The target is a protein from Burkholderiales annotated as a chromosome segregation ATPase, possibly a single domain of it.

Target sequence: MPQAQNASNSTALEHALDKNEAIQEAVGQSAAELCVVNAVLTQEVPAHLQTGEVALAIERTEELENRIQNSADELAQVNLALKEEIILRADLERQLASAQAALEQTPGHLKAKDRPGQGAAAR

Starting minibinder sequence: SNVLDTLKDLIDAKEEQVEVIERAIERRREDGDGDPDEEDDLRGLRRILDIVRAFLDRLRERFEALAAA

Co-folded model of the target and the binder:
Amino acid sequence: MPQAQNASNSTALEHALDKNEAIQEAVGQSAAELCVVNAVLTQEVPAHLQTGEVALAIERTEELENRIQNSADELAQVNLALKEEIILRADLERQLASAQAALEQTPGHLKAKDRPGQGAAAR
Amino acid sequence: SNVLDTLKDLIDAKEEQVEVIERAIERRREDGDGDPDEEDDLRGLRRILDIVRAFLDRLRERFEALAAA
Repeated sequence: MPQAQNASNSTALEHALDKNEAIQEAVGQSAAELCVVNAVLTQEVPAHLQTGEVALAIERTEELENRIQNSADELAQVNLALKEEIILRADLERQLASAQAALEQTPGHLKAKDRPGQGAAAR
Repeated sequence: SNVLDTLKDLIDAKEEQVEVIERAIERRREDGDGDPDEEDDLRGLRRILDIVRAFLDRLRERFEALAAA
């Protein structure tokens, strides 16, 4: 029961991290590629072609560049925090399992100590 | 989500960019007289169009993958 629910919760967090890492990768690749495409449009089109309709076509979309870069940065921060949470939860689950195992190796001892009259009577 | 909206806006911007470049190529082709300088210009515009089209295709693939997830 507890182990099955803990495994399900850990799997849900890992699934969320996997999904967000896929999103971060897609956004980061798109941001990097946009930077390259804009550089190509700006630097490699001959100046005599950058008039009228062509100038409008190669106009940079700086606002969109900023938006996608900000999204990539925010996703990186969220994914770092999510990784830290997964590590913390795994460590706490190990500590809990160890404490539970220790109590089971001395099963009657804890109950007897929690109820003073019963433990004393048996000894 | 904000990411899908941003990708959609970028896709739309690049679709418009493709259309403008395509019109510029067609206008120059119709008005050109076979001048070697005009042929070099057309080659350059077609190269740029291929680059933007390849990027647009990748954006669409990423958008669809994220929207399906």

All structures and all shifts in binding described here are computed predictions, and none has been checked by measurement.

Round 1 applies L10F, K14M, R27M and L66I to the starting design, and the variant ranks far lower. Beforehand, binder L10 and L66 rest against target L34 and I23, respectively, while binder R27 forms a salt bridge with target E53. The variant cannot be placed reliably on the target. Crowding by phenylalanine or loss of the charge pair could contribute.

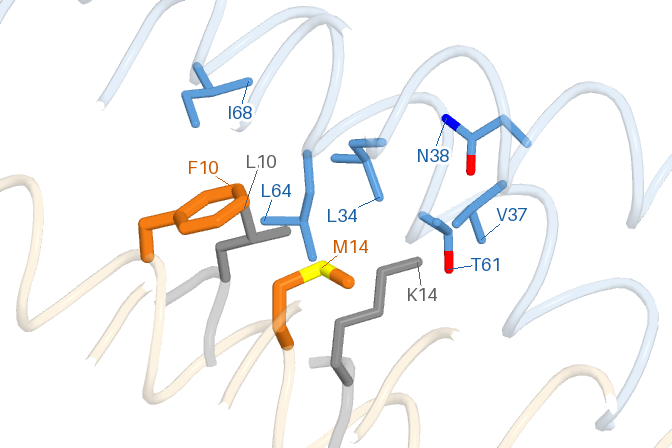
L10F and K14M near target L34, V37, N38 and L64, with old side chains in gray, new ones in orange and target residues in blue. In every panel, a dashed line is a polar contact in that particular model; the description keeps to bonds found in a majority of the models.

Round 2 combines I21K, R47Q, I51A and A69T and comes out far behind in the prediction, with no dependable binding mode. Glutamine cannot keep the salt bridge from binder R47 to target E44. Binder I21 and I51 have little contact with the target, so changing them may instead disturb the binder's own hydrophobic packing.

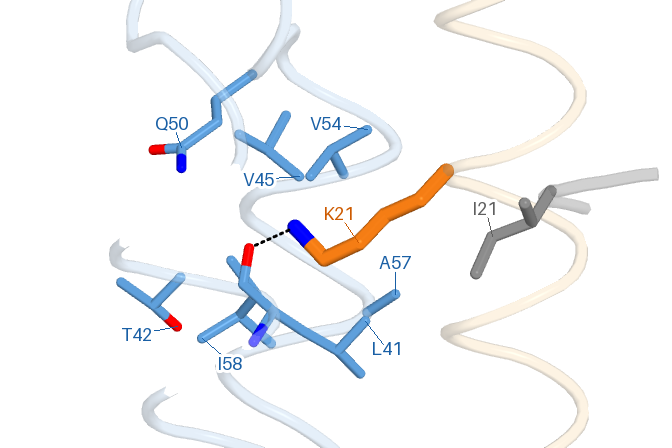
I21K, shown with target L41, V45, V54 and I58.

With V3Y, A13L, K14L and R62S, round 3 ranks far below the starting design. Binder V3 originally sits against target I23 and V27. Binder R62 lies along target A26, hydrogen bonds to Q29 and S30, and pairs with E33. Serine lacks that reach, and tyrosine may be too bulky at position 3, but the variant's placement is too uncertain to tell.

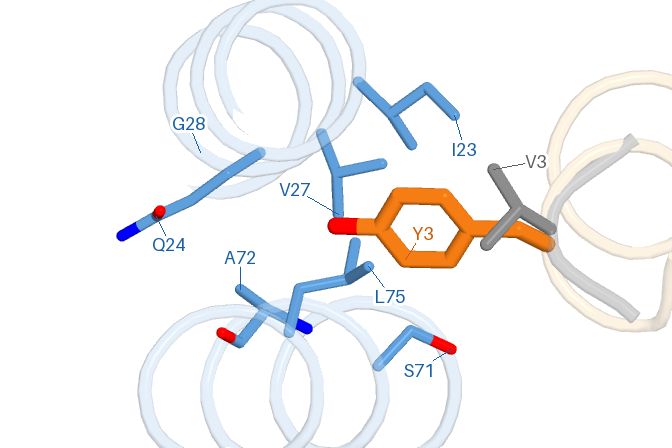
V3Y near target I23, V27, S71 and L75, with the variant laid onto the earlier design's pose.

Round 4 tests V3A, L10K, L59Q and R62N, which together also rank far lower. No trustworthy complex emerges. Binder positions 3, 10 and 59 all lose hydrophobic character, and a charge replaces the leucine that meets target L34, so weaker nonpolar packing is a plausible cause.

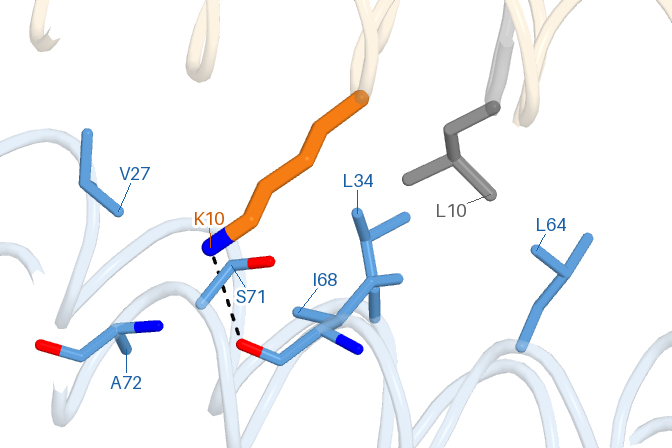
L10K among target V27, L34, L64 and I68.

In round 5, R27H, R47Y, R62F and A69D put the variant far behind in the prediction. The replaced binder arginines form salt bridges with target E53, E44 and E33, respectively. Removing them while adding an aspartate probably suits this acidic surface poorly, although the model offers no reliable arrangement to inspect.

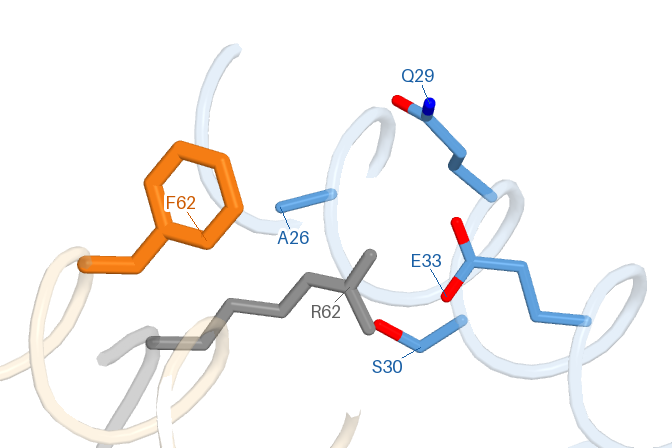
R62F beside target A26, Q29, S30 and E33.

Round 6 introduces L10K, R27Y, R28D and L59E, and the result ranks far lower. The binder shifts on the target. Its K10 still touches target L34 and gains a salt bridge with E65, and its D28 hydrogen bonds to target H48. However, binder Y27 gives up the link to target E53, and binder E59 hydrogen bonds to target S30 while bringing a like charge close to E33. The new polar contacts apparently do not offset these costs.

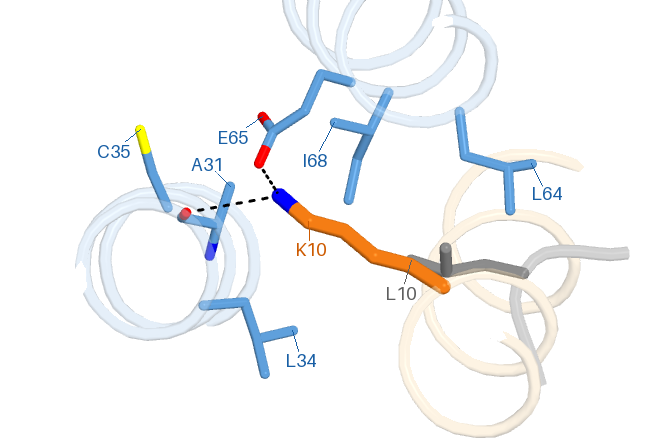
L10K with target A31, L34, E65 and I68.

Round 7 makes the changes D9E, D37Q, I48V and L66I and comes out ahead in the prediction. Binder E9 retains the salt bridge with target R67, I66 stays against target I23, and Q37 only grazes target H48. The smaller binder V48 keeps target L41 and V45 as neighbors and adds E44. Elsewhere, binder V20 gains contact with target V54 and binder D41 with target P46, while binder V3 loses target I23. These mostly conservative changes may let the helices seat better, though none can be credited alone. All four are carried forward as the running best.

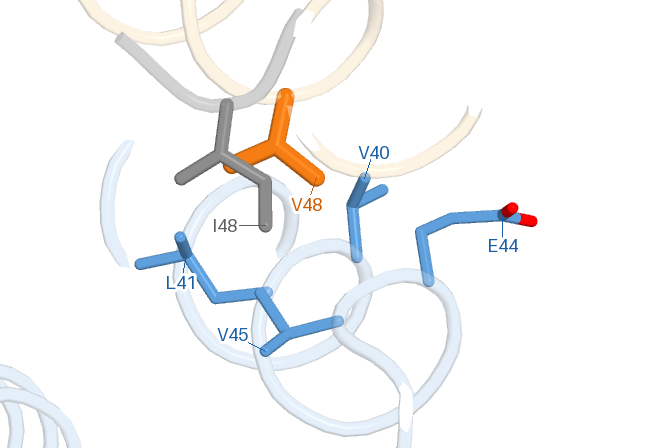
I48V next to target V40, L41, E44 and V45.

Against this new running best, round 8's L7A, R28Y, R47K and R62E rank far lower. Binder Y28 keeps contact with target L49 and adds a hydrogen bond to H48, but binder D41 loses its own bond to that histidine. Binder K47 makes no lasting contact, and A7 only brushes target I68. Binder E62 gives up the hydrogen bond to target S30 and the salt bridge with E33, and repulsion from that glutamate may add to the loss.

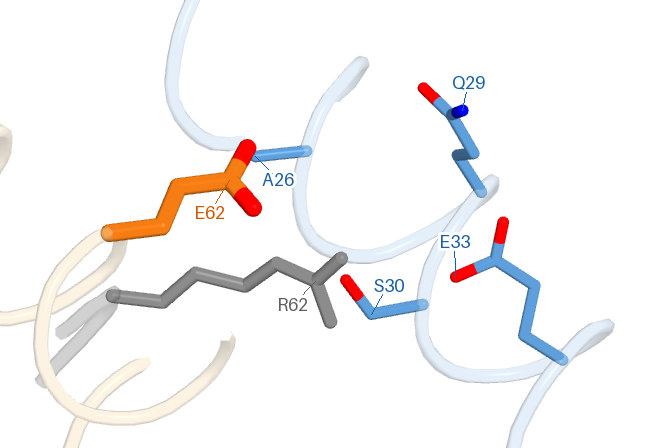
R62E near target A26, Q29, S30 and E33.

Round 9 brings in K14V, L59V, R62I and I66V and falls far behind in the prediction, without a settled binding mode. In the running best, binder K14 hydrogen bonds to target N38 and T61, and binder R62 to target S30, which the nonpolar replacements cannot do. Adding several β-branched residues may also weaken the binder's helices.

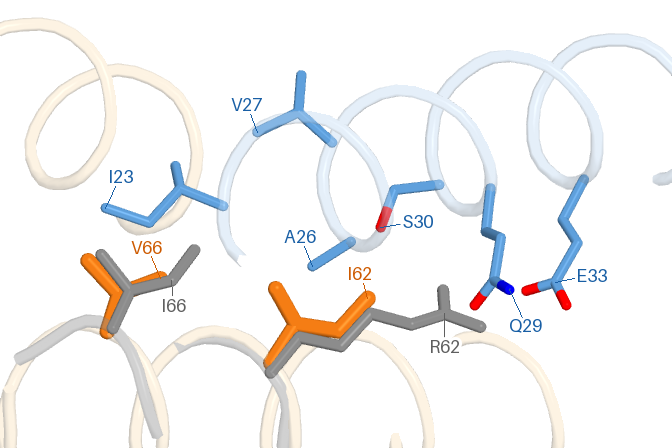
R62I and I66V near target I23, A26, S30 and E33, with the variant overlaid on the earlier design's pose.

Round 10, with T6L, K14T, E16W and R62N, ranks higher. Binder L6 presents a more hydrophobic side chain to the same target residues, R67 and I68. Where binder E16 only skims target R60, W16 lies against target L56 and A57. Binder N62 gives up the salt bridge with target E33 but keeps the hydrogen bond to S30 and adds one to the backbone of A26. Binder T14 lets go of the target, while binder Q17 picks up a hydrogen bond to target T61.

Added nonpolar burial and short-range hydrogen bonding may together explain the gain. R62N also appears in round 4, so its value evidently depends on the changes around it. All four changes join the running best.

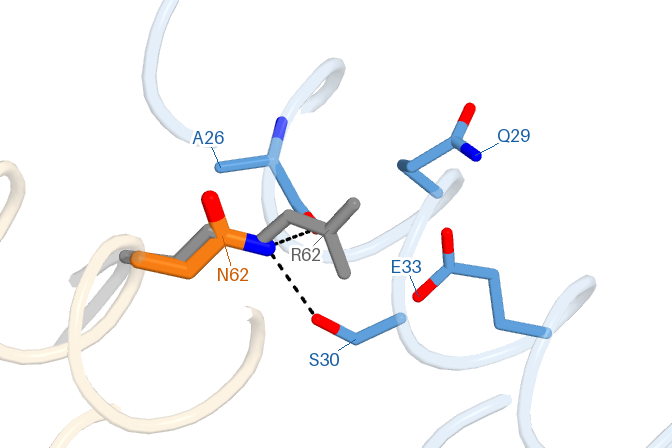
R62N with target A26, Q29, S30 and E33.

The changes in round 11 are V3T, L7P, E9Q and L45E, and they rank far below the running best. The complex is no longer predicted with confidence. Proline probably disrupts the binder's first helix, Q9 cannot form the salt bridge with target R67, and E45 puts a charge where leucine meets target L49.

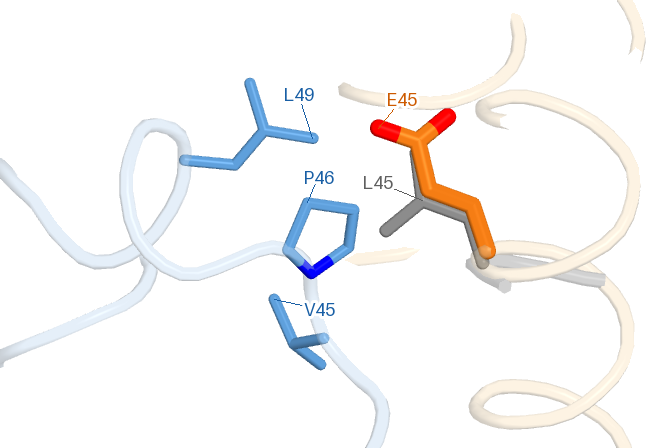
L45E near target V45, P46 and L49, with the variant superposed on the earlier design's pose.

Round 12 tries E9D, W16D, R28I and A69L and ranks about level with the running best. Binder D9 still pairs with target R67, and D16 trades the tryptophan's packing for a salt bridge with target R60. Binder I28 loosens contact with target L49, while binder L69 reaches target A22 and I23 and forms a backbone hydrogen bond with K19. The salt bridge from binder R47 to target E44 disappears. Gains and losses seem to cancel, and the changes are not kept.

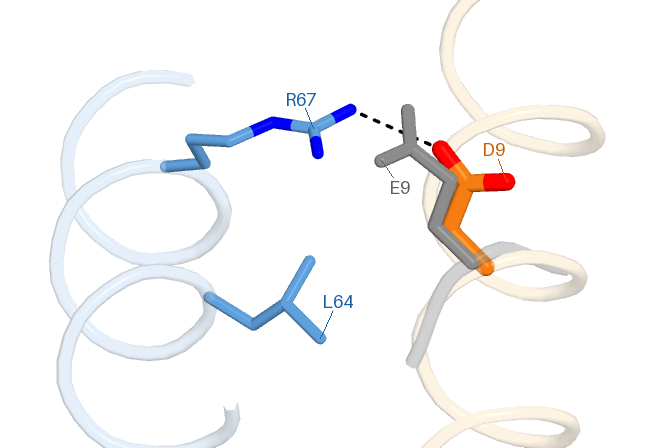
E9D beside target L64 and R67.

A13W, R28L, V48R and I51Y leave round 13 far behind in the prediction, with the binder's position unresolved. Binder V48 fits against target L41, E44 and V45, a largely nonpolar site where a long, charged arginine probably fits poorly. The new aromatic rings at binder positions 13 and 51 could also crowd the interface.

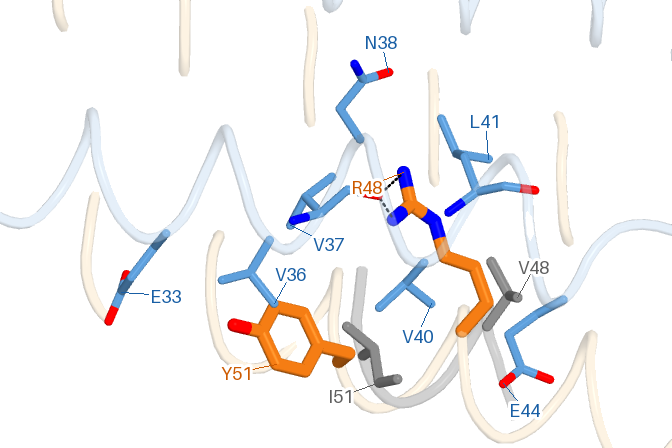
V48R and I51Y with target V37, V40, L41 and E44.

Round 14 pairs L6D and E9I with F55E and N62D, and it ranks far lower. No credible placement is found. Acids replace binder L6, which meets target I68, and binder F55, which covers target E33, L34 and V37. Binder I9 also forfeits the salt bridge with target R67. Burying charge on hydrophobic patches and adding acids near target E33 are likely penalties.

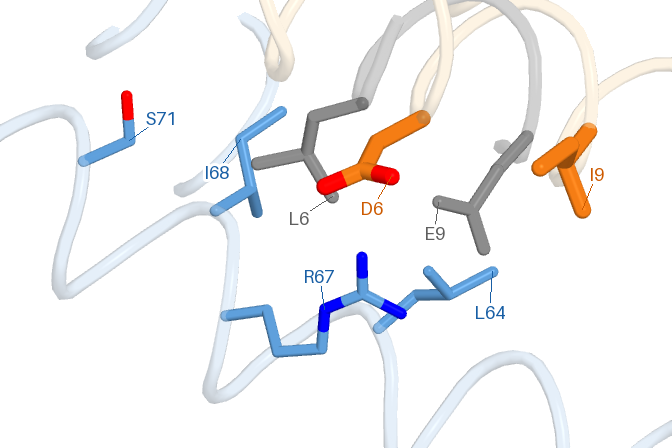
L6D and E9I near target L64, R67, I68 and S71, with the variant set onto the earlier design's pose.

In round 15, L6I, R27T, Q37N and F55M come out far behind in the prediction. Binder I6 touches target S71 in place of R67 and I68, and binder T27 and N37 lose what were only marginal contacts. Binder M55 keeps the same target neighbors as phenylalanine, though it may cover them less fully. These modest contact differences do not clearly explain so large a drop.

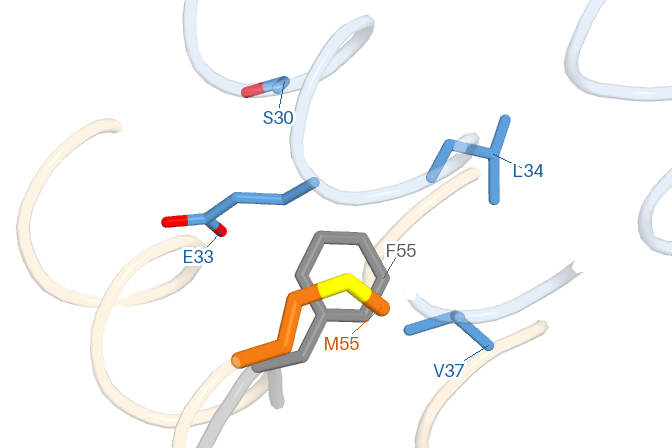
F55M against target S30, E33, L34 and V37.

Round 16 carries L6Y, E9A, I21R and R58K and ranks far lower, with no well-defined complex. Binder A9 cannot pair with target R67, and tyrosine may be too large for the place binder L6 occupies by target I68. Binder K58 keeps a positive charge but may not reproduce arginine's fit against target E33. Binder R21 introduces charge at a hydrophobic position near target L41.

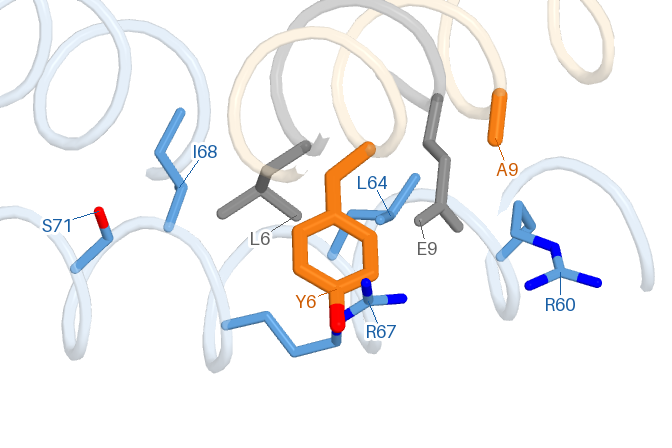
L6Y and E9A near target L64, R67 and I68, with the variant mapped onto the earlier design's pose.

With L7V, D41E, L59F and I66A, round 17 ranks lower. Binder V7 gains contact with target V27, and binder F59 with target S30, E33 and L34. However, binder E41 loses the aspartate's hydrogen bond to target H48 and its contacts with P46 and L49, and binder A66 no longer reaches target I23 or A26. The salt bridge from binder E9 to target R67 also breaks. The extra packing appears not to make up for losses at both ends of the interface.

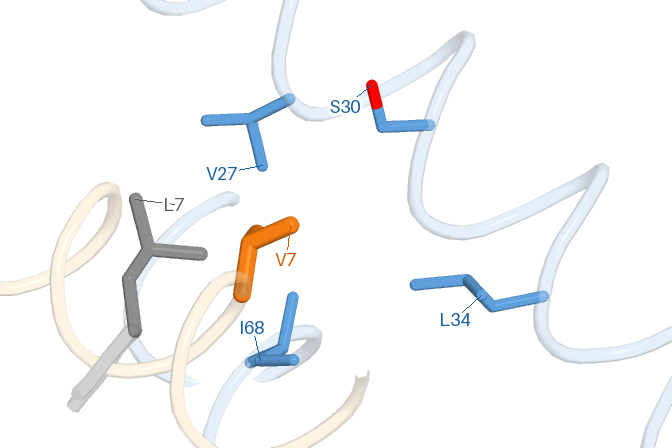
L7V with target V27, S30, L34 and I68.

The best design overall is that of round 10, which ranks far higher than the start and has a confidently predicted interface. It carries T6L, D9E, K14T, E16W, D37Q, I48V, R62N and L66I.

Final minibinder sequence: SNVLDLLKELIDATEWQVEVIERAIERRREDGDGDPQEEDDLRGLRRVLDIVRAFLDRLRENFEAIAAA

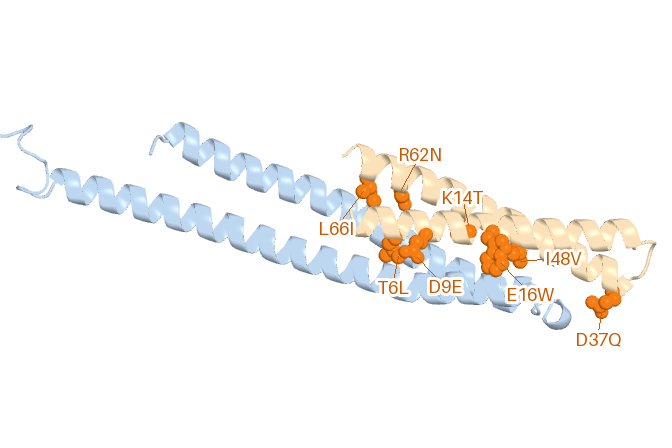
The whole final complex, with the target in pale blue, the binder in pale orange and the side chains that differ from the start as orange spheres.

The predictions favor a binder whose two helices lay well-sized hydrophobic side chains along the target's helical surface. Binder L6 meets target I68, L10 meets L34 and L64, and V20 meets V54. On the binder's second helix, L45 meets target L49, V48 meets L41 and V45, F55 meets L34 and V37, and I66 meets I23 and A26. Binder position 16 appears flexible, accepting tryptophan against target L56 and A57 or, alongside other changes, aspartate paired with target R60.

Around this core, the favored design has an acid at binder position 9 for target R67, and arginines at binder positions 23, 47 and 58 for target E53, E44 and E33. Its hydrogen bonds run from binder Q17 to target T61 and the A57 backbone, from binder D41 to target H48, and from binder N62 to target S30 and the A26 backbone.

Because every round alters several residues, the cautions are inferences. The predictions disfavor charges at the hydrophobic binder positions 6, 10, 21, 45, 48 and 55, acids close to target E33, proline within a helix, and bulky rings where small residues already fit. New contacts offer little predicted benefit when they come at the expense of several established ones.